Student: Which surface does this nanobody cover on its target, a bacterial PIN domain ribonuclease of the VapC toxin family?

The target is: MAVIQKFKNMEVGQIAISSISVSELQHGVSKSKYREQNSKRLEEFLTPFQILPYDEQASQFYGGIRSQIENQGDIIGPLDLLIAAHALSRNLTLFTNNEKEFKRVPTLRIENWAN

The starting binder is: QVQLQESGGGLVQAGGSLKLSCTASGLTSSIIEMGWFRQIARKKREFVASIIPLFGFTNYLDSVKGRFIISRDDAKNTLYLQMNSLKPEDTAVYYCAAEEPTKVGGRYTATPYWGQGTQVTVSS

Structure prediction before any mutation:
Amino acid sequence: MAVIQKFKNMEVGQIAISSISVSELQHGVSKSKYREQNSKRLEEFLTPFQILPYDEQASQFYGGIRSQIENQGDIIGPLDLLIAAHALSRNLTLFTNNEKEFKRVPTLRIENWAN
Amino acid sequence: QVQLQESGGGLVQAGGSLKLSCTASGLTSSIIEMGWFRQIARKKREFVASIIPLFGFTNYLDSVKGRFIISRDDAKNTLYLQMNSLKPEDTAVYYCAAEEPTKVGGRYTATPYWGQGTQVTVSS
Repeated sequence: MAVIQKFKNMEVGQIAISSISVSELQHGVSKSKYREQNSKRLEEFLTPFQILPYDEQASQFYGGIRSQIENQGDIIGPLDLLIAAHALSRNLTLFTNNEKEFKRVPTLRIENWAN
Repeated sequence: QVQLQESGGGLVQAGGSLKLSCTASGLTSSIIEMGWFRQIARKKREFVASIIPLFGFTNYLDSVKGRFIISRDDAKNTLYLQMNSLKPEDTAVYYCAAEEPTKVGGRYTATPYWGQGTQVTVSS
């Protein structure tokens, strides 16, 4: 089951999605019985999103925040940590319904639909 | 005009079940996500469950996982929340929500829409 985390540039409101999240969606398509149909549906779903590649800058943020979380004695899911690092590296707000998980990441701006 | 209308709330004993419905109108075919939130008096709305309509992917608040089932009937434009093994702490106003991309100034943003809520009360 894929969990979709969205990024938002608060200056212009453009929605974005990490290539990490797209990788999870592609895995879901590959597991499905209707792979070709679901691949087309994924393309349509992604059309309004700016897809942001996970890059070296994101990796540097990942190292820093992982060290900080370990020093706090906390645990966060590995994929969620990559997504959090990606958002931080791009100075973007993370839109997630899993606030409990992501609030462990220092300085990460988090919103959900209610905000 | 996007409108979301909840129904199916009420009073039920602990251990019982309820099925909430949310009828949507005015939504386009490009819905990002639909879901249920709940609000216990004077607290912020709490995420309960969501579904991505195009794929049927679901997500749940940990405390309801295994007890609540979200589903959607595409033909009726209706979102459901089957609530089983209800506990007094599930007492809340339940809100239907939908998130849709909207184009503003040539860019897409995500716009949330909300229903008016339906009361669920679970007695011990």

Tutor: It covers a helical patch around target Leu25 and Phe45, strands carrying Lys6 and Ile15, and loop residue Trp113. Numbering is sequential along each chain, with no antibody scheme. All structures and binding effects here are computed estimates, untested by experiment.

Student: How does T58R+N59V compare with the starting design in affinity?

Tutor: It is predicted to fall far short. Binder Thr58 has no steady contact, while Asn59 rests against target Val3. The mutant has no reliable bound structure, so contacts cannot explain the loss.

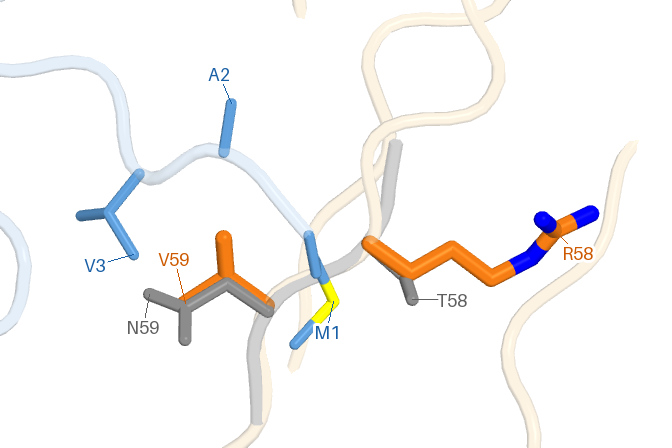
T58R+N59V near target Ala2 and Val3, with old side chains gray, new ones orange and target residues blue. Throughout, dashed lines are the polar contacts of just the one model drawn; the text goes by what most predictions agree on, which may be fewer bonds.

Student: Assume L54Y+F55P is introduced. Is binding predicted to drop?

Tutor: No, it is predicted to stay about level. Binder Leu54 and Phe55 both touch target Phe45, and both replacements leave it. Tyr54 instead hydrogen-bonds to target Ser32 and Asn38, and Pro55 meets Gly28. The new bonds may offset the lost packing.

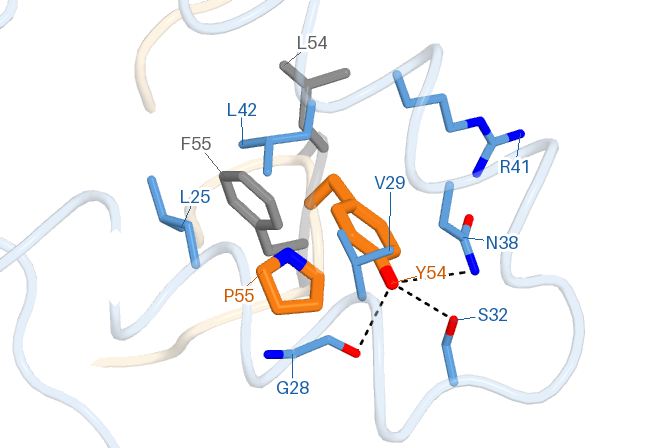
L54Y+F55P with target Gly28, Ser32, Asn38 and Arg41.

Student: Is E99N+P101W an upgrade over the starting design?

Tutor: No, it's a large predicted downgrade, with no dependable pose. In CDR3, Glu99 forms a salt bridge with target Lys6 and a hydrogen bond with Trp113, while Pro101 touches target Pro48. Asparagine lacks the charge and tryptophan adds bulk, but their effects cannot be separated.

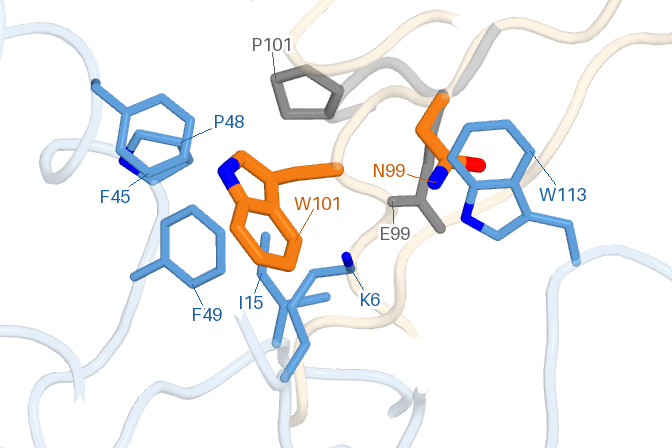
E99N+P101W with target Lys6, Pro48 and Trp113.

Student: Say the binder carries G35L+S50L+Y108D. Gain, loss, or no real change?

Tutor: A large predicted loss, leaving its placement uncertain. Binder Gly35 and Ser50 graze target Trp113 and Asn97 respectively, and leucines may not fit there. Aspartate also puts a charge where binder Tyr108 lies against the target's nonpolar Ile15 and Pro48.

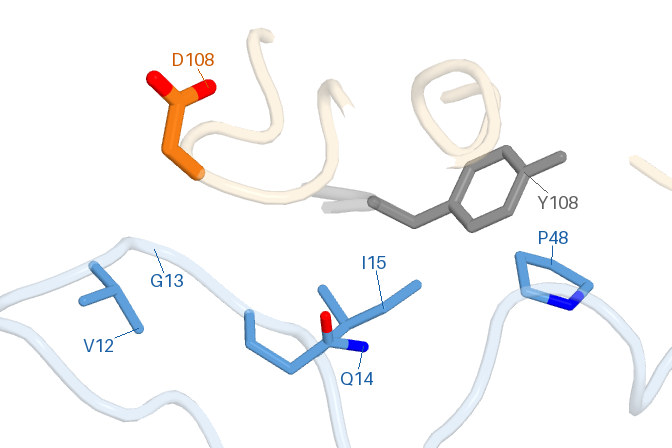
Y108D with target Gln14, Ile15 and Pro48.

Student: After E99R+P101T, does binding go down?

Tutor: Yes, it is predicted to fall steeply, and no clear pose emerges. Binder Arg99 might repel target Lys6, which glutamate attracts, although losing the rigid Pro101 could also unsettle CDR3.

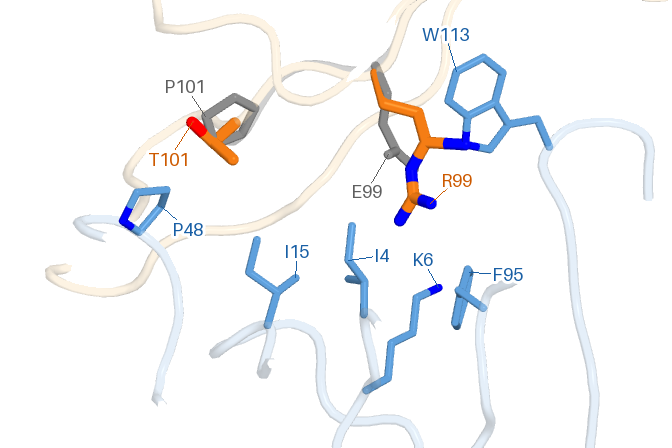
E99R+P101T with target Lys6, Pro48 and Trp113.

Student: How does L54V+E99L+Y108N compare with the starting design?

Tutor: It is predicted to outperform it, becoming the best design so far. Binder Val54 still touches target Arg41 and Phe45, but loses a backbone hydrogen bond. Leu99 trades glutamate's polar bonds for packing against target Lys6, Phe95 and Trp113. Asn108 keeps the backbone pairing with target Ile15 and hydrogen-bonds to Pro48's backbone. Leucine plausibly suits its aromatic neighbors, though no single substitution can take credit.

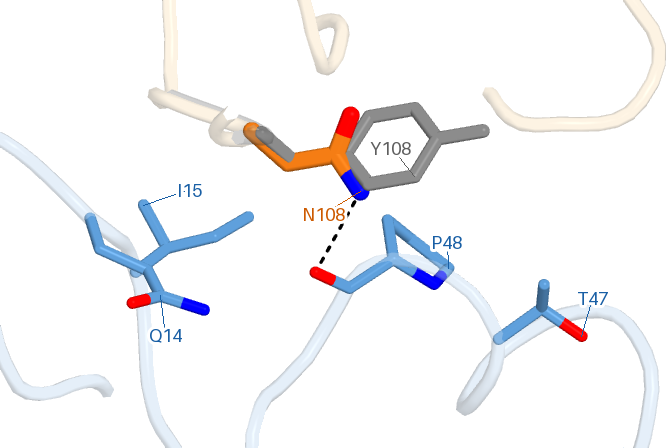
Y108N with target Gln14, Ile15 and Pro48.

Student: Assume E33I is added to that design. Is binding predicted to drop?

Tutor: Yes, sharply, and the model finds no convincing pose. Glu33 in CDR1 lies against target Trp113 and forms a salt bridge with Lys6. Isoleucine cannot pair with that charge, which suggests the bridge matters, at least with binder Glu99 gone.

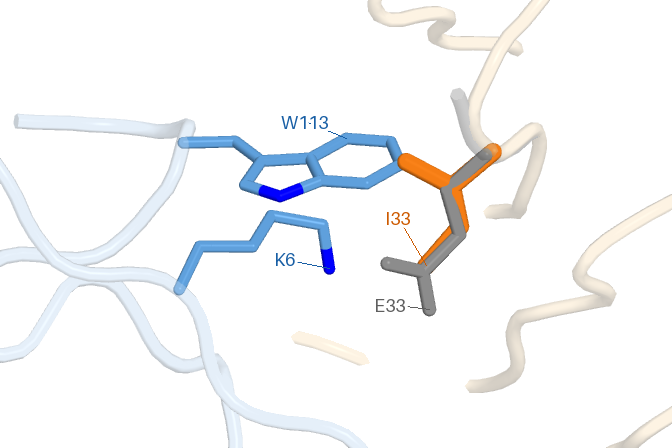
E33I with target Lys6 and Trp113.

Student: Is E33V+N59L+L99I an upgrade over the best design so far?

Tutor: No, it's a severe predicted downgrade, without a trustworthy structure. Target Lys6 again loses its acidic partner, which may be explanation enough. The effects of binder Leu59 and the differently branched Ile99 remain hidden.

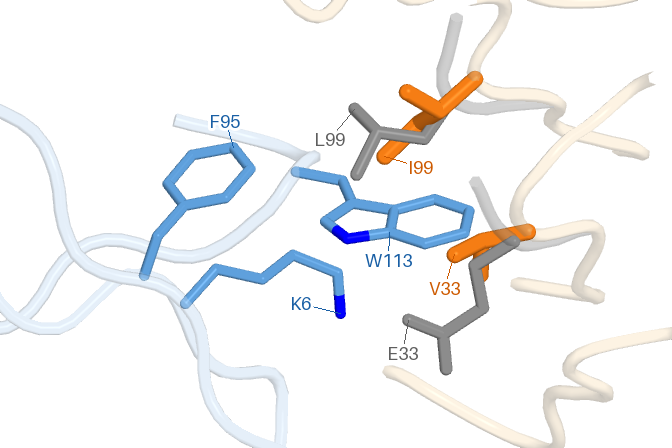
E33V+L99I with target Lys6, Phe95 and Trp113.

Student: Say F55Y+A110L goes in. Gain, loss, or no real change?

Tutor: A predicted gain, and both are carried forward. Binder residue 55 shifts from target Leu25 and Leu42 to the polar Ser32 and Asn38. Where binder Ala110 touches only target Ile15, leucine also reaches Lys6, Lys8 and Phe95. Lysine's hydrocarbon stem can pack against leucine, so better filling may contribute, as may tyrosine's more polar ring.

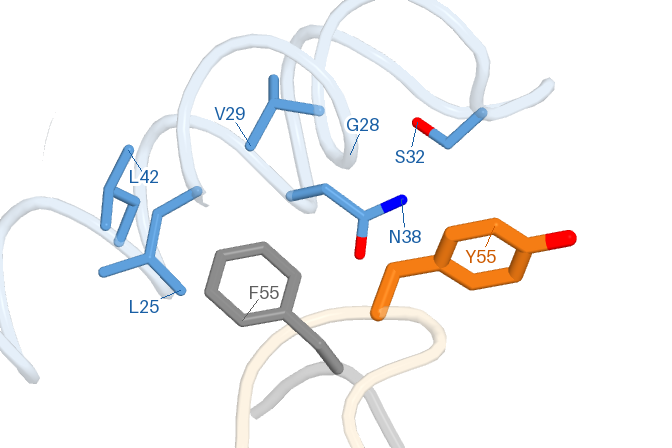
F55Y with target Leu25, Ser32, Asn38 and Leu42.

Student: After P101V, does binding go down?

Tutor: No, it is expected to stay about level. Binder Val101 keeps proline's contact with target Pro48 and adds Ile15, without evident benefit. Proline stays.

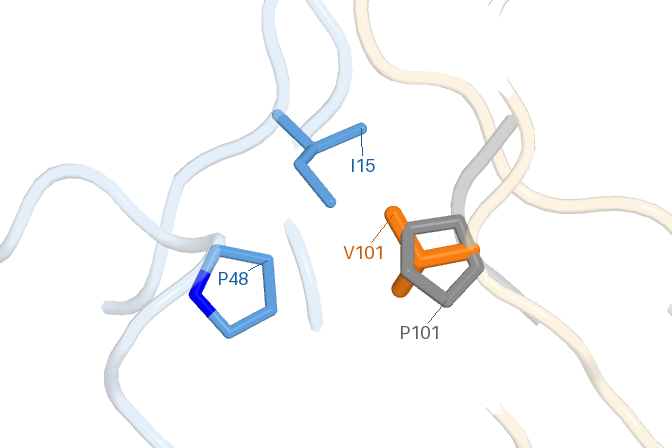
P101V with target Ile15 and Pro48.

Student: How does V54A+P101A compare with the best design so far?

Tutor: Its predicted affinity falls short. Binder Ala101 still touches target Pro48, but Ala54 gives up valine's current packing against target Leu42 and Phe45 for a backbone hydrogen bond to Arg41. Alanine may be too small for that hydrophobic patch, although nearby CDR2 contacts also shift.

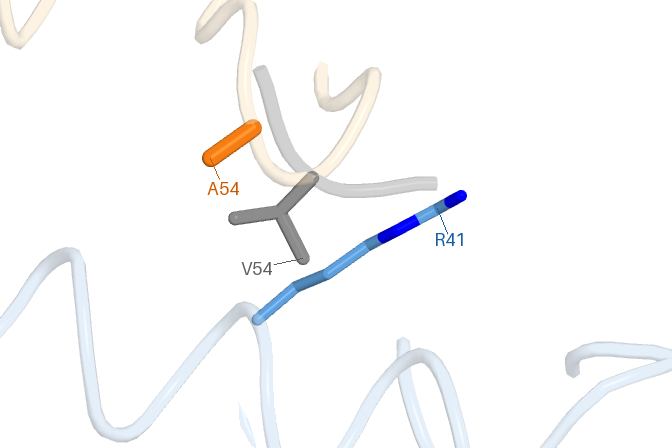
V54A with target Arg41.

Student: Assume Y55W+L99Y+L110F is introduced. Is binding predicted to drop?

Tutor: Yes, greatly, and the mutant cannot be placed reliably. Binder Tyr55 lies against target Ser32 and Asn38, while both leucines touch target Phe95. Enlarging all three may overcrowd the interface.

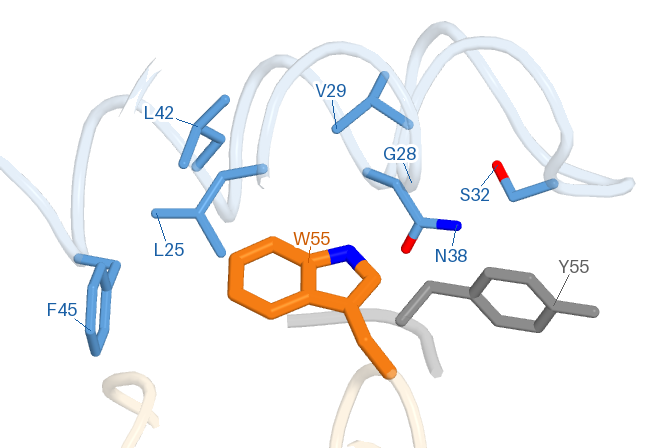
Y55W with target Leu25, Ser32 and Asn38.

Student: Is M34V+Y55H an upgrade?

Tutor: No, it's a predicted downgrade. Binder residue 34 only brushes target Trp113 either way. His55 leaves target Ser32 and Asn38 for Leu25 and Gly28, hydrogen-bonding to Glu24's backbone. Binder Phe57 loses its own contacts with target Leu25 and Gly28, so histidine may displace a useful neighbor.

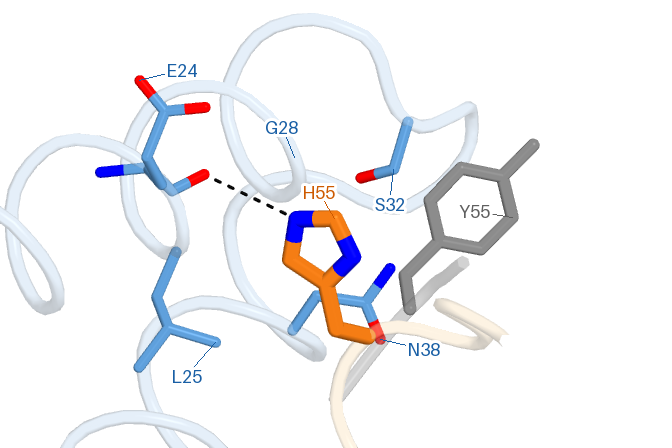
Y55H with target Glu24, Leu25 and Gly28.

Student: Say the binder takes G106T. Gain, loss, or no real change?

Tutor: A predicted gain, making this the best design so far. Neither residue touches the target steadily, and binder Arg107 loses its contact with target Val12, so the contacts don't explain it. Threonine might restrain CDR3 more than flexible glycine does.

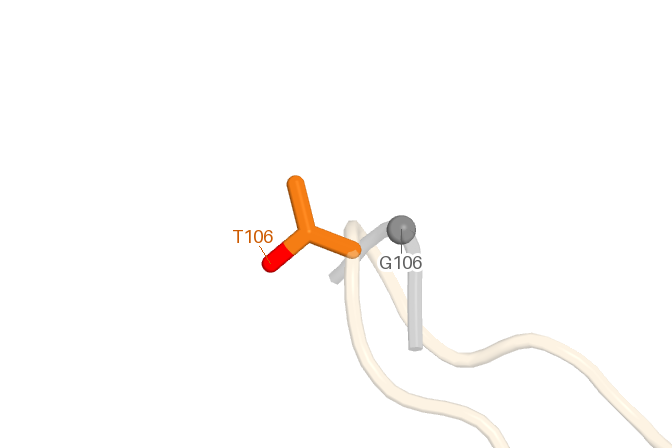
G106T, with no target residue close enough to be drawn.

Student: How does I32L+N59L+N108I compare with that design?

Tutor: It is predicted to fall short. Binder residue 32 still touches target Phe45 and Phe49, and 59 still skims Ala2. Ile108 keeps asparagine's backbone pairing, now with target Gly13, and adds packing against Ile15. However, binder Phe57 loses target Glu24 and Leu25, which may outweigh that addition.

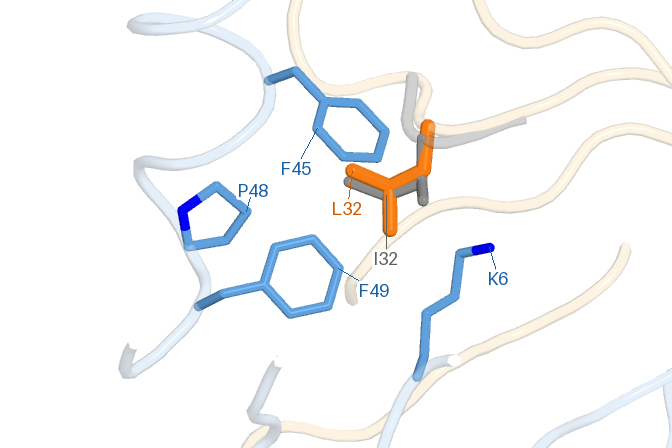
I32L with target Phe45 and Phe49.

Student: Assume I32V+F57I+P112L is introduced. Is binding predicted to drop?

Tutor: Yes, heavily, with no settled pose. Binder Ile32 meets target Phe45 and Phe49, and Phe57 covers target Glu24, Leu25 and Gly28, so smaller residues may leave gaps. Replacing binder Pro112 could also disturb packing against target Trp113.

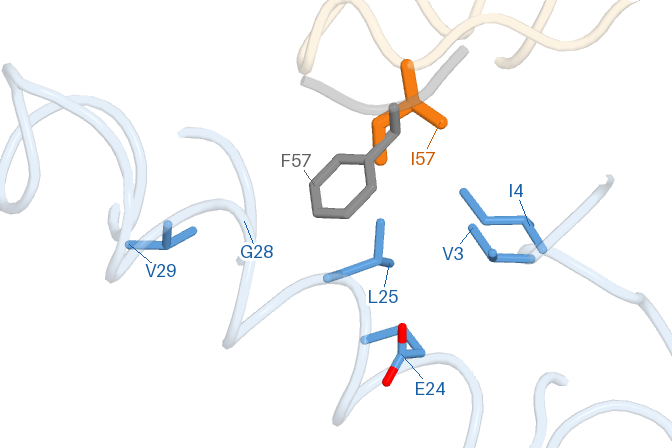
F57I with target Glu24, Leu25 and Gly28.

Student: Is G35F+Y55T+L99P an upgrade?

Tutor: No, it's a major predicted downgrade, with the bound arrangement unresolved. Binder Phe35 may crowd target Trp113, and Thr55 may not reach target Ser32 and Asn38. Proline could distort CDR3 where leucine meets target Phe95 and Trp113.

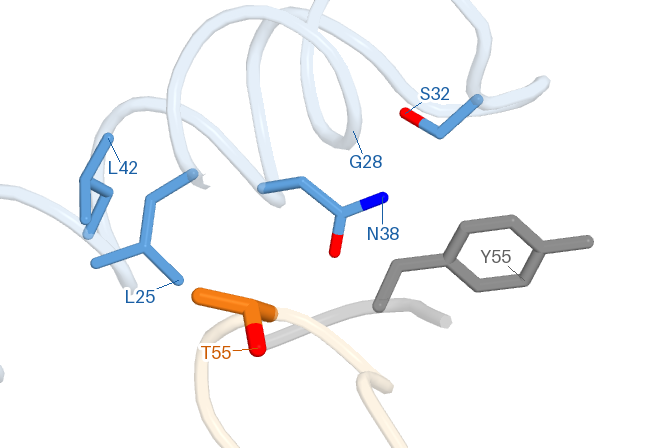
Y55T with target Ser32 and Asn38.

Student: Say P101I+L110Y goes in. Gain, loss, or no real change?

Tutor: A large predicted loss. Binder Ile101 reaches beyond target Pro48 to Ile15 and Phe49. Tyr110 keeps target Ile15 and Phe95 but loses Lys6 and Lys8, and binder Phe37, Val54 and Phe57 also shed contacts. The added bulk may shift the binder out of its fit.

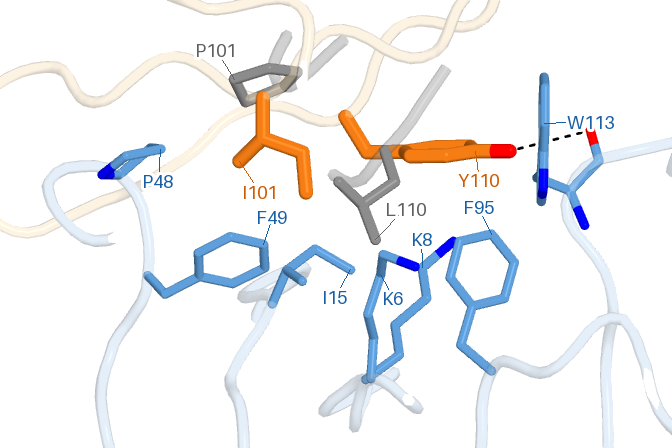
P101I+L110Y with target Lys6, Lys8, Ile15, Pro48 and Phe95.

Student: Which design is best overall?

Tutor: The one carrying L54V+F55Y+E99L+G106T+Y108N+A110L, which is predicted to bind far better than the start.

Its sequence is: QVQLQESGGGLVQAGGSLKLSCTASGLTSSIIEMGWFRQIARKKREFVASIIPVYGFTNYLDSVKGRFIISRDDAKNTLYLQMNSLKPEDTAVYYCAALEPTKVGTRNTLTPYWGQGTQVTVSS

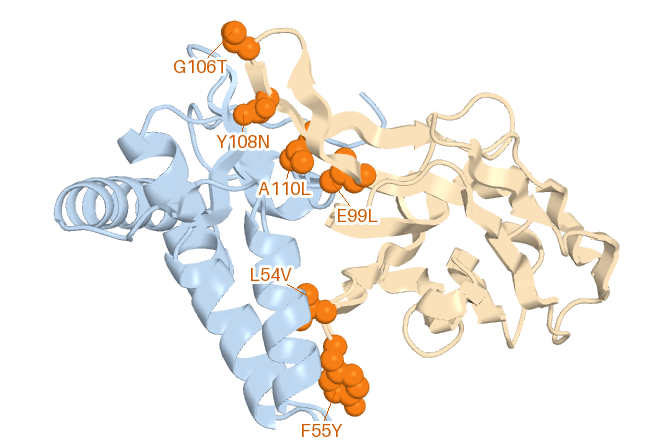
The whole final complex, with the target pale blue, the binder pale orange and side chains that differ from the start as orange spheres.

Student: What does this target want from a binder?

Tutor: The predictions favor an acidic residue at binder position 33 facing target Lys6, amid well-fitted hydrophobic packing. Leucines at binder 99 and 110 cover target Phe95, while binder Phe37, Pro112 and Trp114 help surround target Trp113. Along the helices, the favored design puts nonpolar Ile32, Ile52 and Val54 against target Phe45, aromatic Phe57 against target Leu25, and Tyr55 beside target Ser32 and Asn38. In CDR3, it has threonine at 106 and a backbone hydrogen bond from 108.

The predictions argue against making binder Glu33 nonpolar. More tentatively, because those substitutions come in groups, they disfavor bulk at binder 35, aromatic rings at 99 or 110, alanine at 54, and changes that pull Phe57 off the target's helix.